# Shaping a minibinder for a PpiC domain

A tyrosine, with a ring to pack against and a hydroxyl for hydrogen bonding, stands out in this site on a PpiC domain-containing protein from Winogradskyella. Around it lies a mostly helical surface that mixes hydrophobic and charged side chains. None of the 94-residue minibinders here has been made or tested, so every structure and outcome is a prediction.

Target sequence: MLERVSSKTQANVFIKRFKSEVKAEVINITSEDTLYGTLNLSESKKGDTKSIDSVSGKIIYKILGKTEKKSTSYNASIMEFDSNKITISEINSLRSFILKGIKNGEHKFENLARVYSSHPSAKTGGGLGWTKEGTFSKRFEKAIADKRVGQVFSFDEHRENKHYVIVKTEESKNLESITVLKVTDL

Starting binder: GIEEIRAALRALLVASLRARNPGYEDEDVEEFVDRFLDRLERVSNEPLEIFYAMLFPDPRHSEWWRTRKERYLEVLAEEFREWAERKRRREGRR

Predicted complex (target, then binder):
């Protein structure tokens, strides 16, 4: 039965039919996931079977093809400010100083991030690295998508008392993504 | 006034950069600080006032501001060293 699974439709039939005997789910594996390389998915074909030994037994992956819904990744650097620590008025004044200093070439973004940001990335200059869509709020990610590379701007997450200075550092990229049926024994 | 603000900033920055960079020329520290303050003044008086408030915090300000003052001085000391090394290389080329 499993050896014949090569489509999402067939995978869903398999899941329903064997739910009492195995744990099975359809998942997407993107090119930035470690498993993508481990299973050599870049060279895989629809219907292929891959496996990995785990602590609890063998995990089987059936290749269902390229993921229909595109996954994207973005890259930016941030400074994060917490309005529970200082007032929004102070944050706004500081962000004005920061934006002017960066625009005029007096300060580098990464240096001011090391000074002011409350985000863990502060230690390394604010860089998020390549980040999967969905990691931050839709508003946050849309704000980055709407900007040109190198553009520095302010952004507010008022509901979470988080406020930002952000620079878009790269153009967004589409991730290679493969849909698989993951099967493990119960 | 603004002249008093600039003088206070200059004294703090020069003293801080000298203390953090003992292997560098005092004259280079002074030149770097003066160039930095000149650029800030050319932009607007607002940057100097904000910068002063960060480095001379009101007692009502939180520990947050005092911590950021120290971090800022460390970052500025790094920028000074980079500037001074570039200056030395230019002069060494002749």
């Amino acid at each position: 039965m499993l050896e014949r699974v090569s489509s999402k439709t067939q995978a869903n039939v398999f899941i329903k039919r064997f739910k009492s005997e195995v744990k099975a789910e359809v998942i997407n594996i993107t090119s930035e996931d470690t498993l993508y390389g481990t299973l050599n998915l870049s060279e895989s074909k629809k219907g292929d079977t891959k496996s990995i030994d785990s602590v609890s037994g063998k995990i089987i992956y059936k290749i269902l093809g390229k993921t229909e819904k595109k996954s994207t990744s973005y890259n930016a650097s941030i400074m994060e400010f917490d309005s529970n620590k200082i007032t929004i008025s102070e944050i706004n004044s500081l962000r004005s100083f920061i934006l002017k200093g960066i625009k005029n070439g007096e300060h580098k973004f990464e240096n001011l991030a090391r000074v002011y940001s409350s985000h863990p990335s502060a230690k390394t200059g604010g860089g998020l690295g390549w980040t999967k869509e969905g990691t931050f709020s839709k508003r946050f990610e849309k704000a980055i998508a709407d900007k040109r590379v190198g553009q520095v701007f302010s952004f507010d997450e008022h509901r979470e008392n988080k406020h930002y200075v952000i620079v878009k550092t790269e153009e967004s990229k589409n991730l290679e993504s493969i849909t698989v049926l993951k099967v493990t024994d119960l | 006034g603004i002249e008093e603000i600039r003088a206070a900033l200059r004294a703090l920055l020069v003293a801080s950069l000298r203390a953090r960079n003992p292997g560098y020329e005092d004259e280079d520290v002074e030149e770097f600080v003066d160039r930095f303050l000149d650029r800030l003044e050319r932009v607007s008086n607002e940057p100097l006032e904000i910068f002063y408030a960060m480095l001379f915090p009101d007692p009502r300000h939180s520990e947050w501001w005092r911590t950021r003052k120290e971090r800022y001085l460390e970052v500025l000391a790094e920028e000074f060293r980079e500037w001074a090394e570039r200056k030395r290389r230019r002069e060494g080329r002749r």

Every swap is in the binder. Each mutant is built on the best design so far, initially the starting binder, and compared with it.

## W65N and R71W

Problem: On binder helix 4, W65 rests against target I86, E90 and L94 and hydrogen-bonds to E90. Binder R71 touches target V115 and bonds to its backbone. What happens with asparagine at 65 and tryptophan at 71?

Solution: The mutant ranks far lower and has no reliable placement on the target. Lost packing at 65 or added bulk at 71 could be responsible.

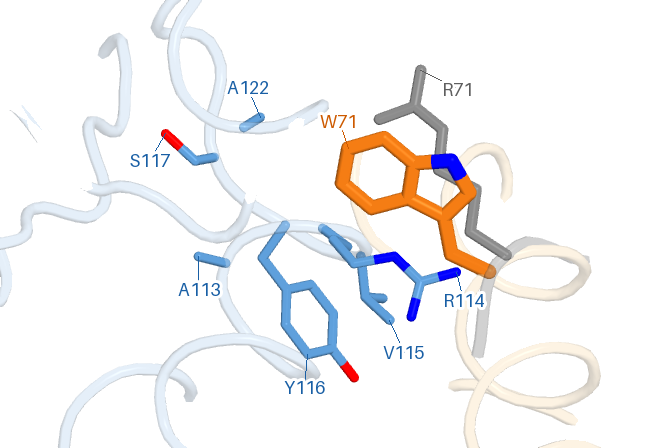
R71W is overlaid on the earlier pose near target R114 and V115, with the old side chain gray, the new one orange and target residues blue. Each close-up shows one of several predicted models, with close polar atoms joined by dashes; a bond that most other predictions lack is treated as absent in the text.

## M54A and V75Q

Problem: M54 on binder helix 3 meets target F97 and Y116, while V75 on helix 4 meets target N111 and V115. How do alanine and glutamine compare?

Solution: Predicted binding is much weaker, and the binder's position becomes uncertain. Both swaps reduce hydrophobic character, which may matter, but their effects cannot be separated.

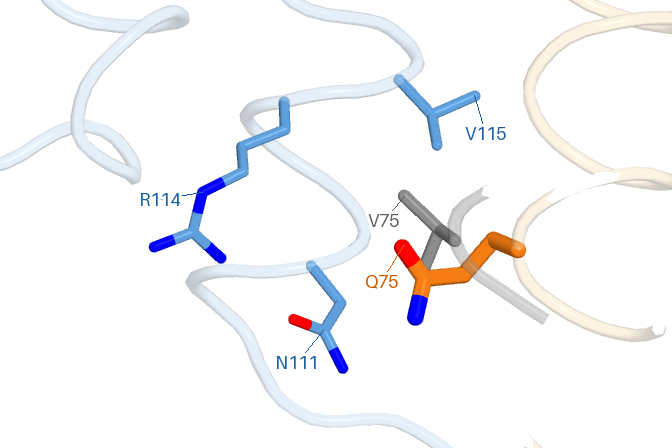
V75Q is shown beside target N111, R114 and V115.

## F51M, R68A and Y72F

Problem: Binder F51, on helix 3, leans on target F97. On helix 4, R68 and Y72 both touch target V115 and Y116, and Y72 hydrogen-bonds to target H107. What follows from methionine, alanine and phenylalanine here?

Solution: The design falls far down the ranking, with no trustworthy pose. Losing the long, positive side chain at 68 is one plausible cause, though the other swaps may contribute.

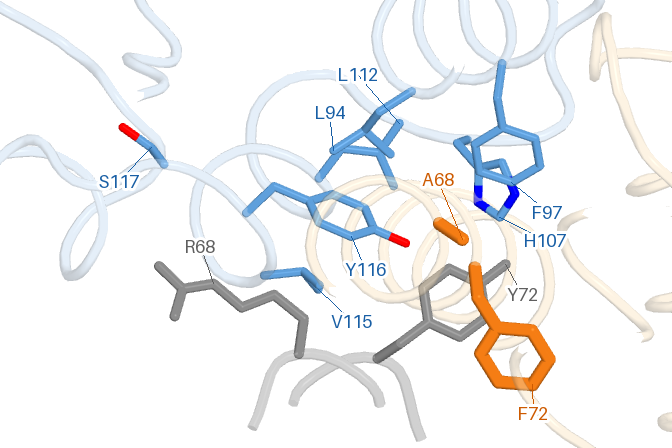
Y72F and R68A are laid onto the earlier pose near target H107, V115 and Y116.

## R68E and R71N

Problem: Both of these binder arginines contact target V115, near the end of a target helix. How do glutamate and asparagine fare there?

Solution: They give much weaker predicted binding and no dependable arrangement. Backbone carbonyls exposed at a helix end generally suit positive hydrogen-bond donors, so glutamate at 68 is probably a poor match.

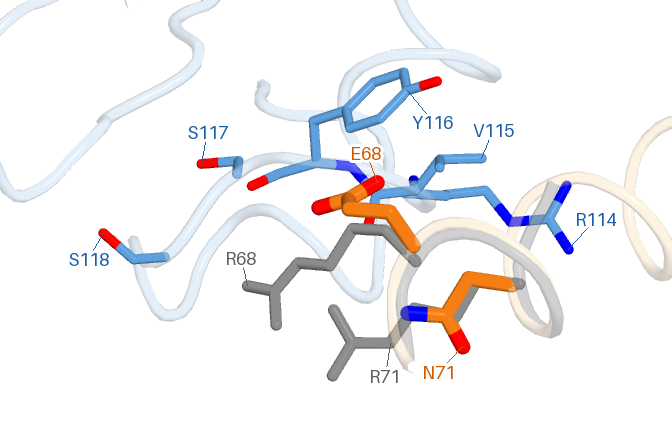
R68E and R71N are superimposed on the earlier pose beside target R114 through S118.

## L40F and V75N

Problem: L40 on binder helix 2 has no consistent target contact, and binder V75 sits against target N111 and V115. What do a larger ring at 40 and a polar amide at 75 bring?

Solution: This mutant ranks far lower. Binder F40 reaches target F97, but N75 only grazes the valine's partners, and salt bridges to target R114 and K108 disappear. The swaps together may unseat helix 4 in this pose.

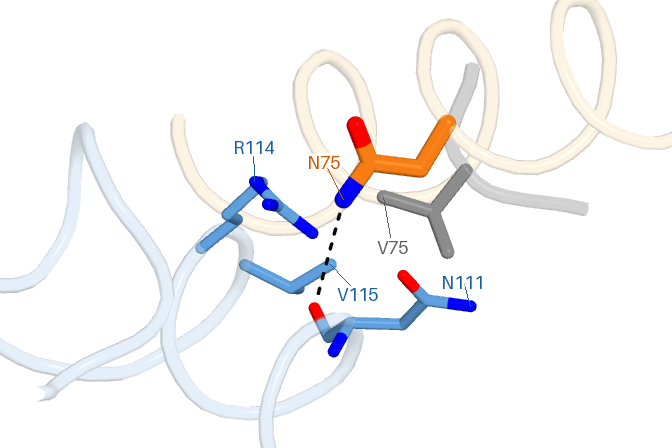
V75N appears with target N111, R114 and V115.

## R39A, W65H and Y72L

Problem: R39 on binder helix 2 forms a salt bridge with target E106. Binder W65 covers target I86, E90 and L94, and binder Y72 contacts target H107, V115 and Y116. What if all three shrink?

Solution: Predicted binding is much stronger, making this the best design so far. Binder H65 keeps the contact with target I86 and the bond to E90, L72 touches target V115, and A39 just brushes target F97. The pose shifts, bringing binder I50 onto target E90 and L94 and letting binder E46 bond to target S89. Smaller side chains may allow helix 3 to settle closer, though no single swap can take the credit. All three carry forward.

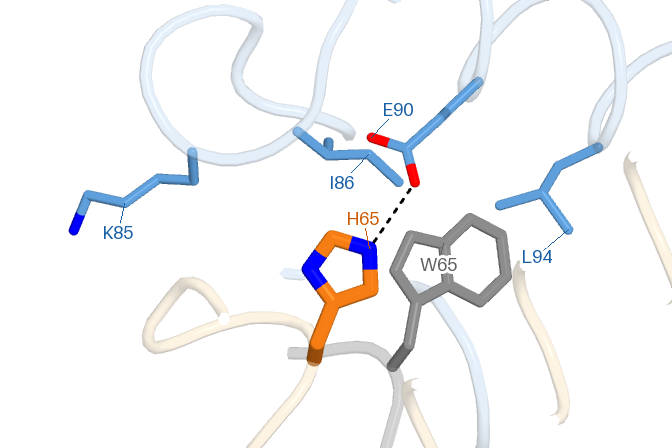
W65H is shown among target K85, I86, E90 and L94.

## R42Y, R71W and E79T

Problem: R42 on binder helix 2 now pairs with target E106. On helix 4, R71 lies against target R114 and V115 and bonds to the S117 backbone, while E79 bonds to target H107 and N111. How do two aromatics and a threonine perform?

Solution: The ranking drops sharply, and no convincing complex emerges. Several polar contacts are at risk, and tryptophan is again a suspect at 71, although it is never tried alone.

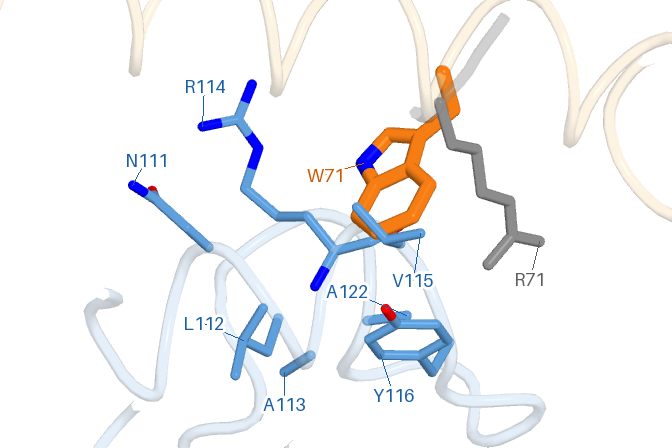
R71W is placed on the earlier pose near target R114, V115 and A122.

## R42E and R71Q

Problem: Binder R42 faces target E106, and binder R71 reaches target R114, V115 and S117. What if the first reverses its charge and the second becomes glutamine?

Solution: Predicted binding is about the same, and neither swap is kept. Binder E42 finds a salt bridge with target K100, while Q71 retains the packing without the backbone bond. Position 42 apparently has partners of either charge, and a slender polar chain seems sufficient at 71.

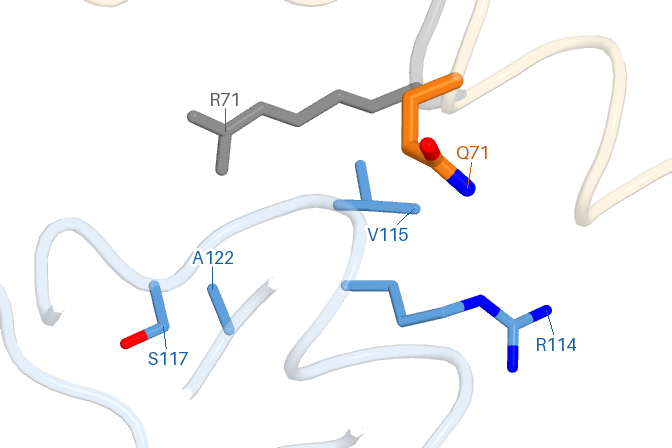
R71Q is drawn with target R114, V115 and S117.

## F36S, R68L and E78Y

Problem: F36 on binder helix 2 nestles against target F97 and H107. On helix 4, R68 bonds to the backbone of target V115 and S117, and E78 pairs with target R114. What do serine, leucine and tyrosine do here?

Solution: The mutant ranks far lower, its placement unresolved. Serine lacks the ring, leucine's side chain cannot hydrogen-bond, and tyrosine lacks the charge, so any of the three could contribute.

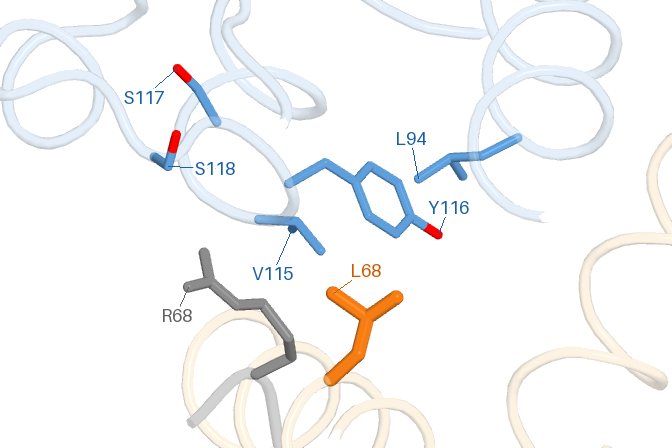
R68L is shown near target V115, Y116 and S117.

## R42S and F51H

Problem: Binder R42 bridges to target E106, and binder F51 now touches both target F97 and Y116. What comes of a small serine and a polar ring?

Solution: Predicted binding is stronger, and both swaps join the best design so far. Binder H51 packs against target Y116 and hydrogen-bonds to it, while S42 scarcely reaches target K100. Binder R35 takes over the bridge to target E106, and binder A39 and V43 gain packing against target F97 and S93, respectively. Histidine plausibly suits both the tyrosine's ring and its hydroxyl, but R42S may share the credit.

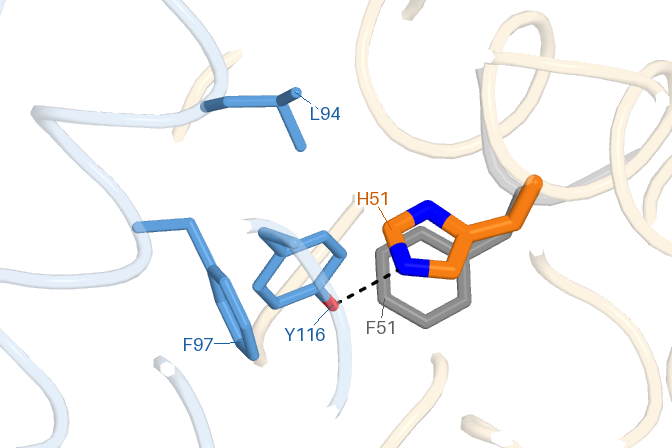
F51H appears beside target L94, F97 and Y116.

## E46R and P47L

Problem: On binder helix 3, E46 bonds to target S89 and S93 and touches E90, while P47 rests on target S93. Where do arginine and leucine leave the design?

Solution: Its rank is essentially unchanged, so the swaps are set aside. Binder R46 still bonds to target S89, and L47 spreads onto target L94 and F97. Helix 2 loses some packing, which may cancel that gain.

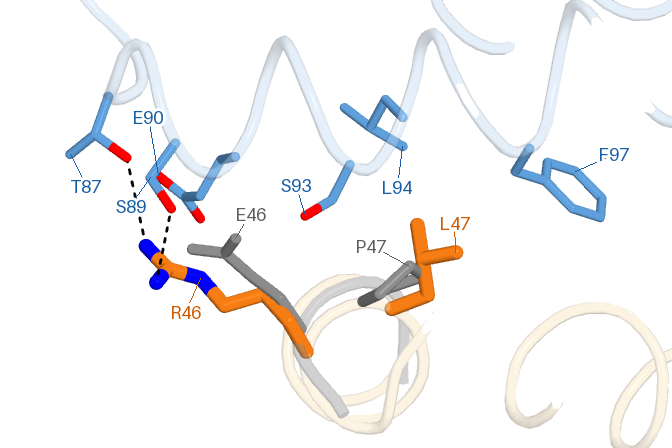
E46R and P47L are shown with target S89, E90, S93, L94 and F97.

## R68K and E74L

Problem: On binder helix 4, R68 bonds to the target S117 backbone, and E74 only skims target R114. How do lysine and leucine compare?

Solution: Predicted binding holds level, and the best design so far stands. Binder K68 lies against target Y116, while L74 remains marginal. Lysine may serve because it preserves a long, positive side chain.

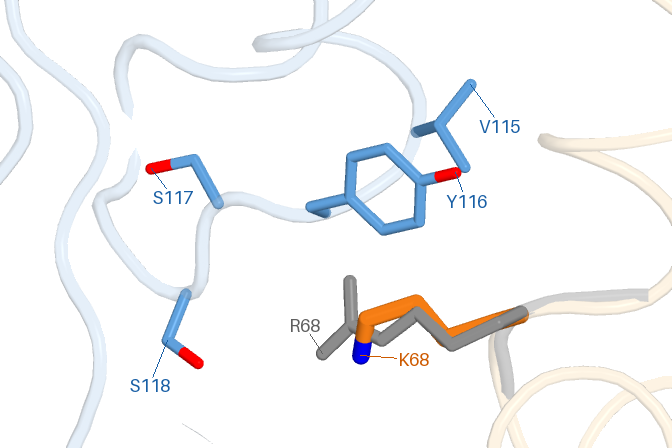
R68K is drawn beside target V115 through S118.

## P47L and H65F

Problem: Binder P47 touches target S93, and binder H65 touches target I86 and bonds to E90. What happens when both become more hydrophobic?

Solution: The mutant ranks about equally and is not kept. Binder L47 again reaches target L94 and F97 as helix 2 loses contacts. Binder F65 keeps target I86 without the bond to E90, suggesting that this bond is dispensable here.

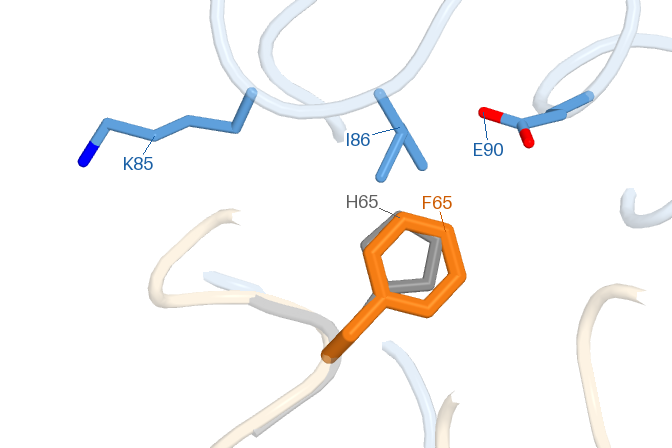
H65F is shown near target K85, I86 and E90.

## L12K and A53R

Problem: Neither L12 on binder helix 1 nor A53 on helix 3 makes lasting contact with the target. What does a positive charge at each do?

Solution: There is little change in predicted binding, and neither swap carries forward. Binder R53 forms a salt bridge with target E90, while K12 stays off the interface. The bridge may only repay the cost of shedding water from its charges.

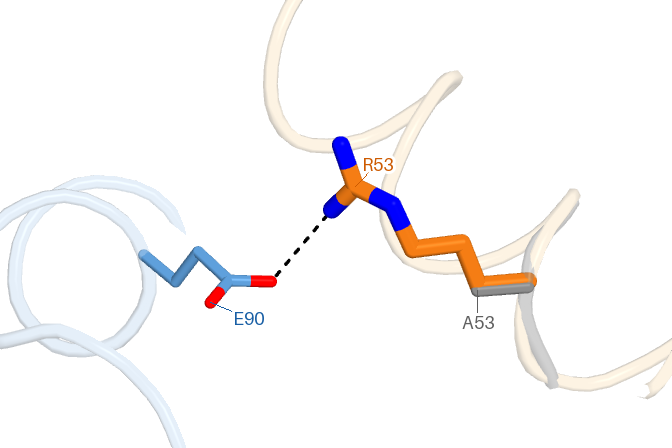
A53R is pictured with target E90.

## M54I and E82D

Problem: Binder M54 leans on target Y116, and E82 on helix 4 hardly reaches target K108. What follows from a branched chain at 54 and a shorter acid at 82?

Solution: The ranking is much the same, and the best design so far remains. Neither new side chain holds a target contact, so these positions seem to add little direct binding in this modelled pose.

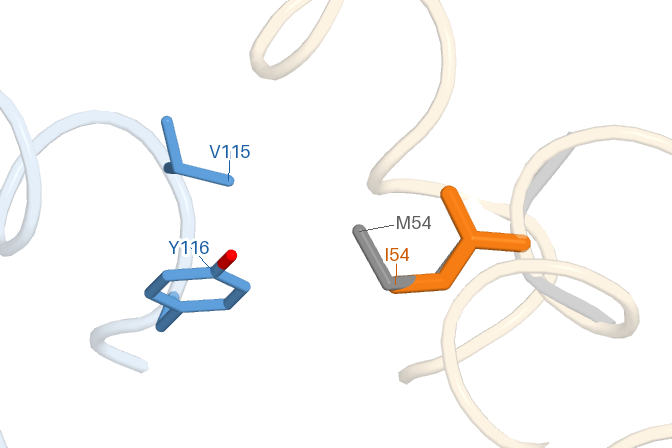
M54I appears near target V115 and Y116.

## E46L, P47T and V75N

Problem: Binder E46 contacts target S89, E90 and S93, P47 meets target S93, and V75 fits against target N111, R114 and V115. How do leucine, threonine and asparagine fare?

Solution: Predicted binding is comparable, and the swaps are left behind. Binder L46 keeps the packing without hydrogen bonds, T47 makes only glancing contact, and N75 touches target V115. Since V75N is tolerated here, the earlier drop probably depends on L40F or on the earlier pose.

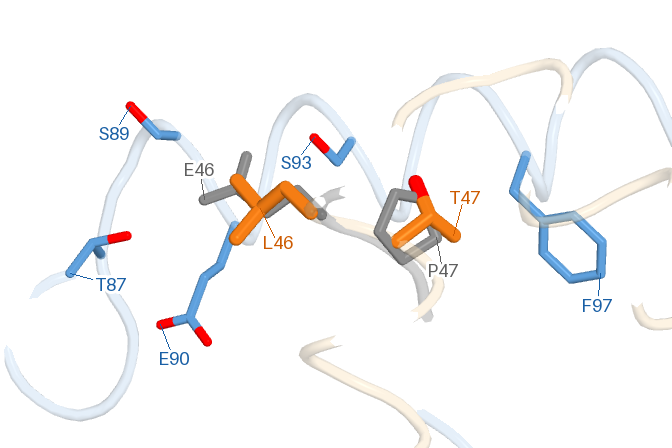
E46L and P47T are drawn with target S89, E90, S93 and F97.

## H51W, R68Q and R71L

Problem: Binder H51 bonds to target Y116. Binder R68 and R71 bond to the target backbone at S117, with R71 also reaching that of R114. What do tryptophan, glutamine and leucine make of this cluster?

Solution: The mutant ranks far lower and cannot be placed with confidence. Crowding beside target Y116 and the loss of both positive charges are plausible causes.

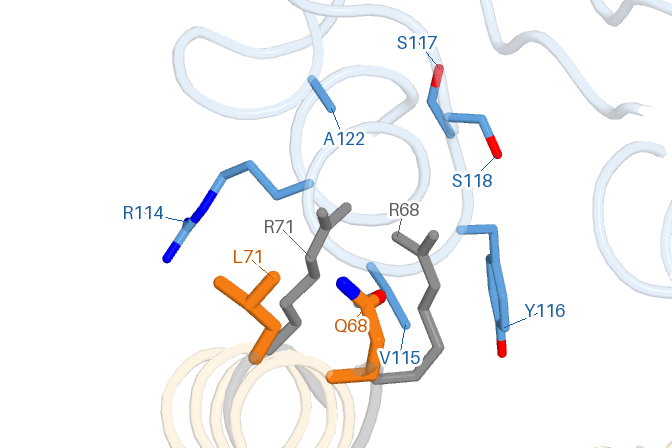
R71L and R68Q are overlaid on the earlier pose near target R114 through S118.

## The resulting design

The best design overall carries R39A, R42S, F51H, W65H and Y72L, and its predicted binding is much stronger than that of the starting binder.

Final binder: GIEEIRAALRALLVASLRARNPGYEDEDVEEFVDRFLDALESVSNEPLEIHYAMLFPDPRHSEWHRTRKERLLEVLAEEFREWAERKRRREGRR

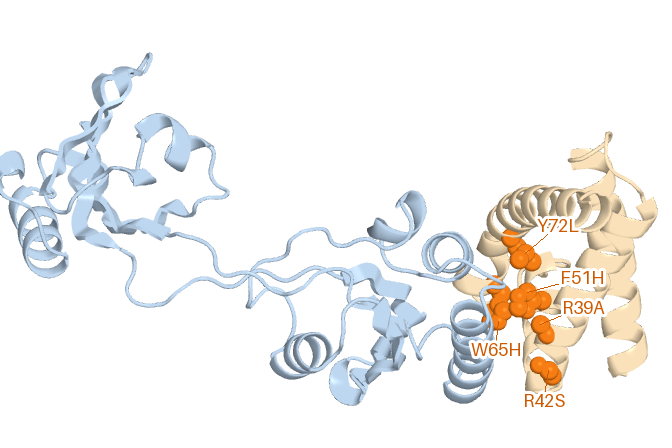
The whole complex shows the target in pale blue and the binder in pale orange, with side chains that differ from the start as orange spheres.

## What this target wants

The predictions favor a binder that surrounds target Y116, with a compact, hydrogen-bonding ring at binder position 51 and W64 spanning target I86, L94 and Y116. Hydrophobic binder residues F36, A39, L40 and V43 cover target F97, while binder I50 meets target L94. The roles of binder V43, I50 and W64 are inferred from contacts alone. Smaller side chains at binder positions 39, 65 and 72 are favored as a group.

Near target R114 through S117, the predictions favor arginine or lysine at binder position 68 and a flexible polar chain, arginine or glutamine, at 71. Binder E78 and E79 add polar contacts with target R114, H107 and N111. Binder positions 42, 46, 47, 53 and 74 accept varied chemistry, and an extra contact there need not strengthen predicted binding.

The swaps to avoid are those that remove the positive charge at 68 or put a bulky hydrophobic residue at 71. Each is seen only alongside other swaps, but every mutant containing one has much weaker predicted binding.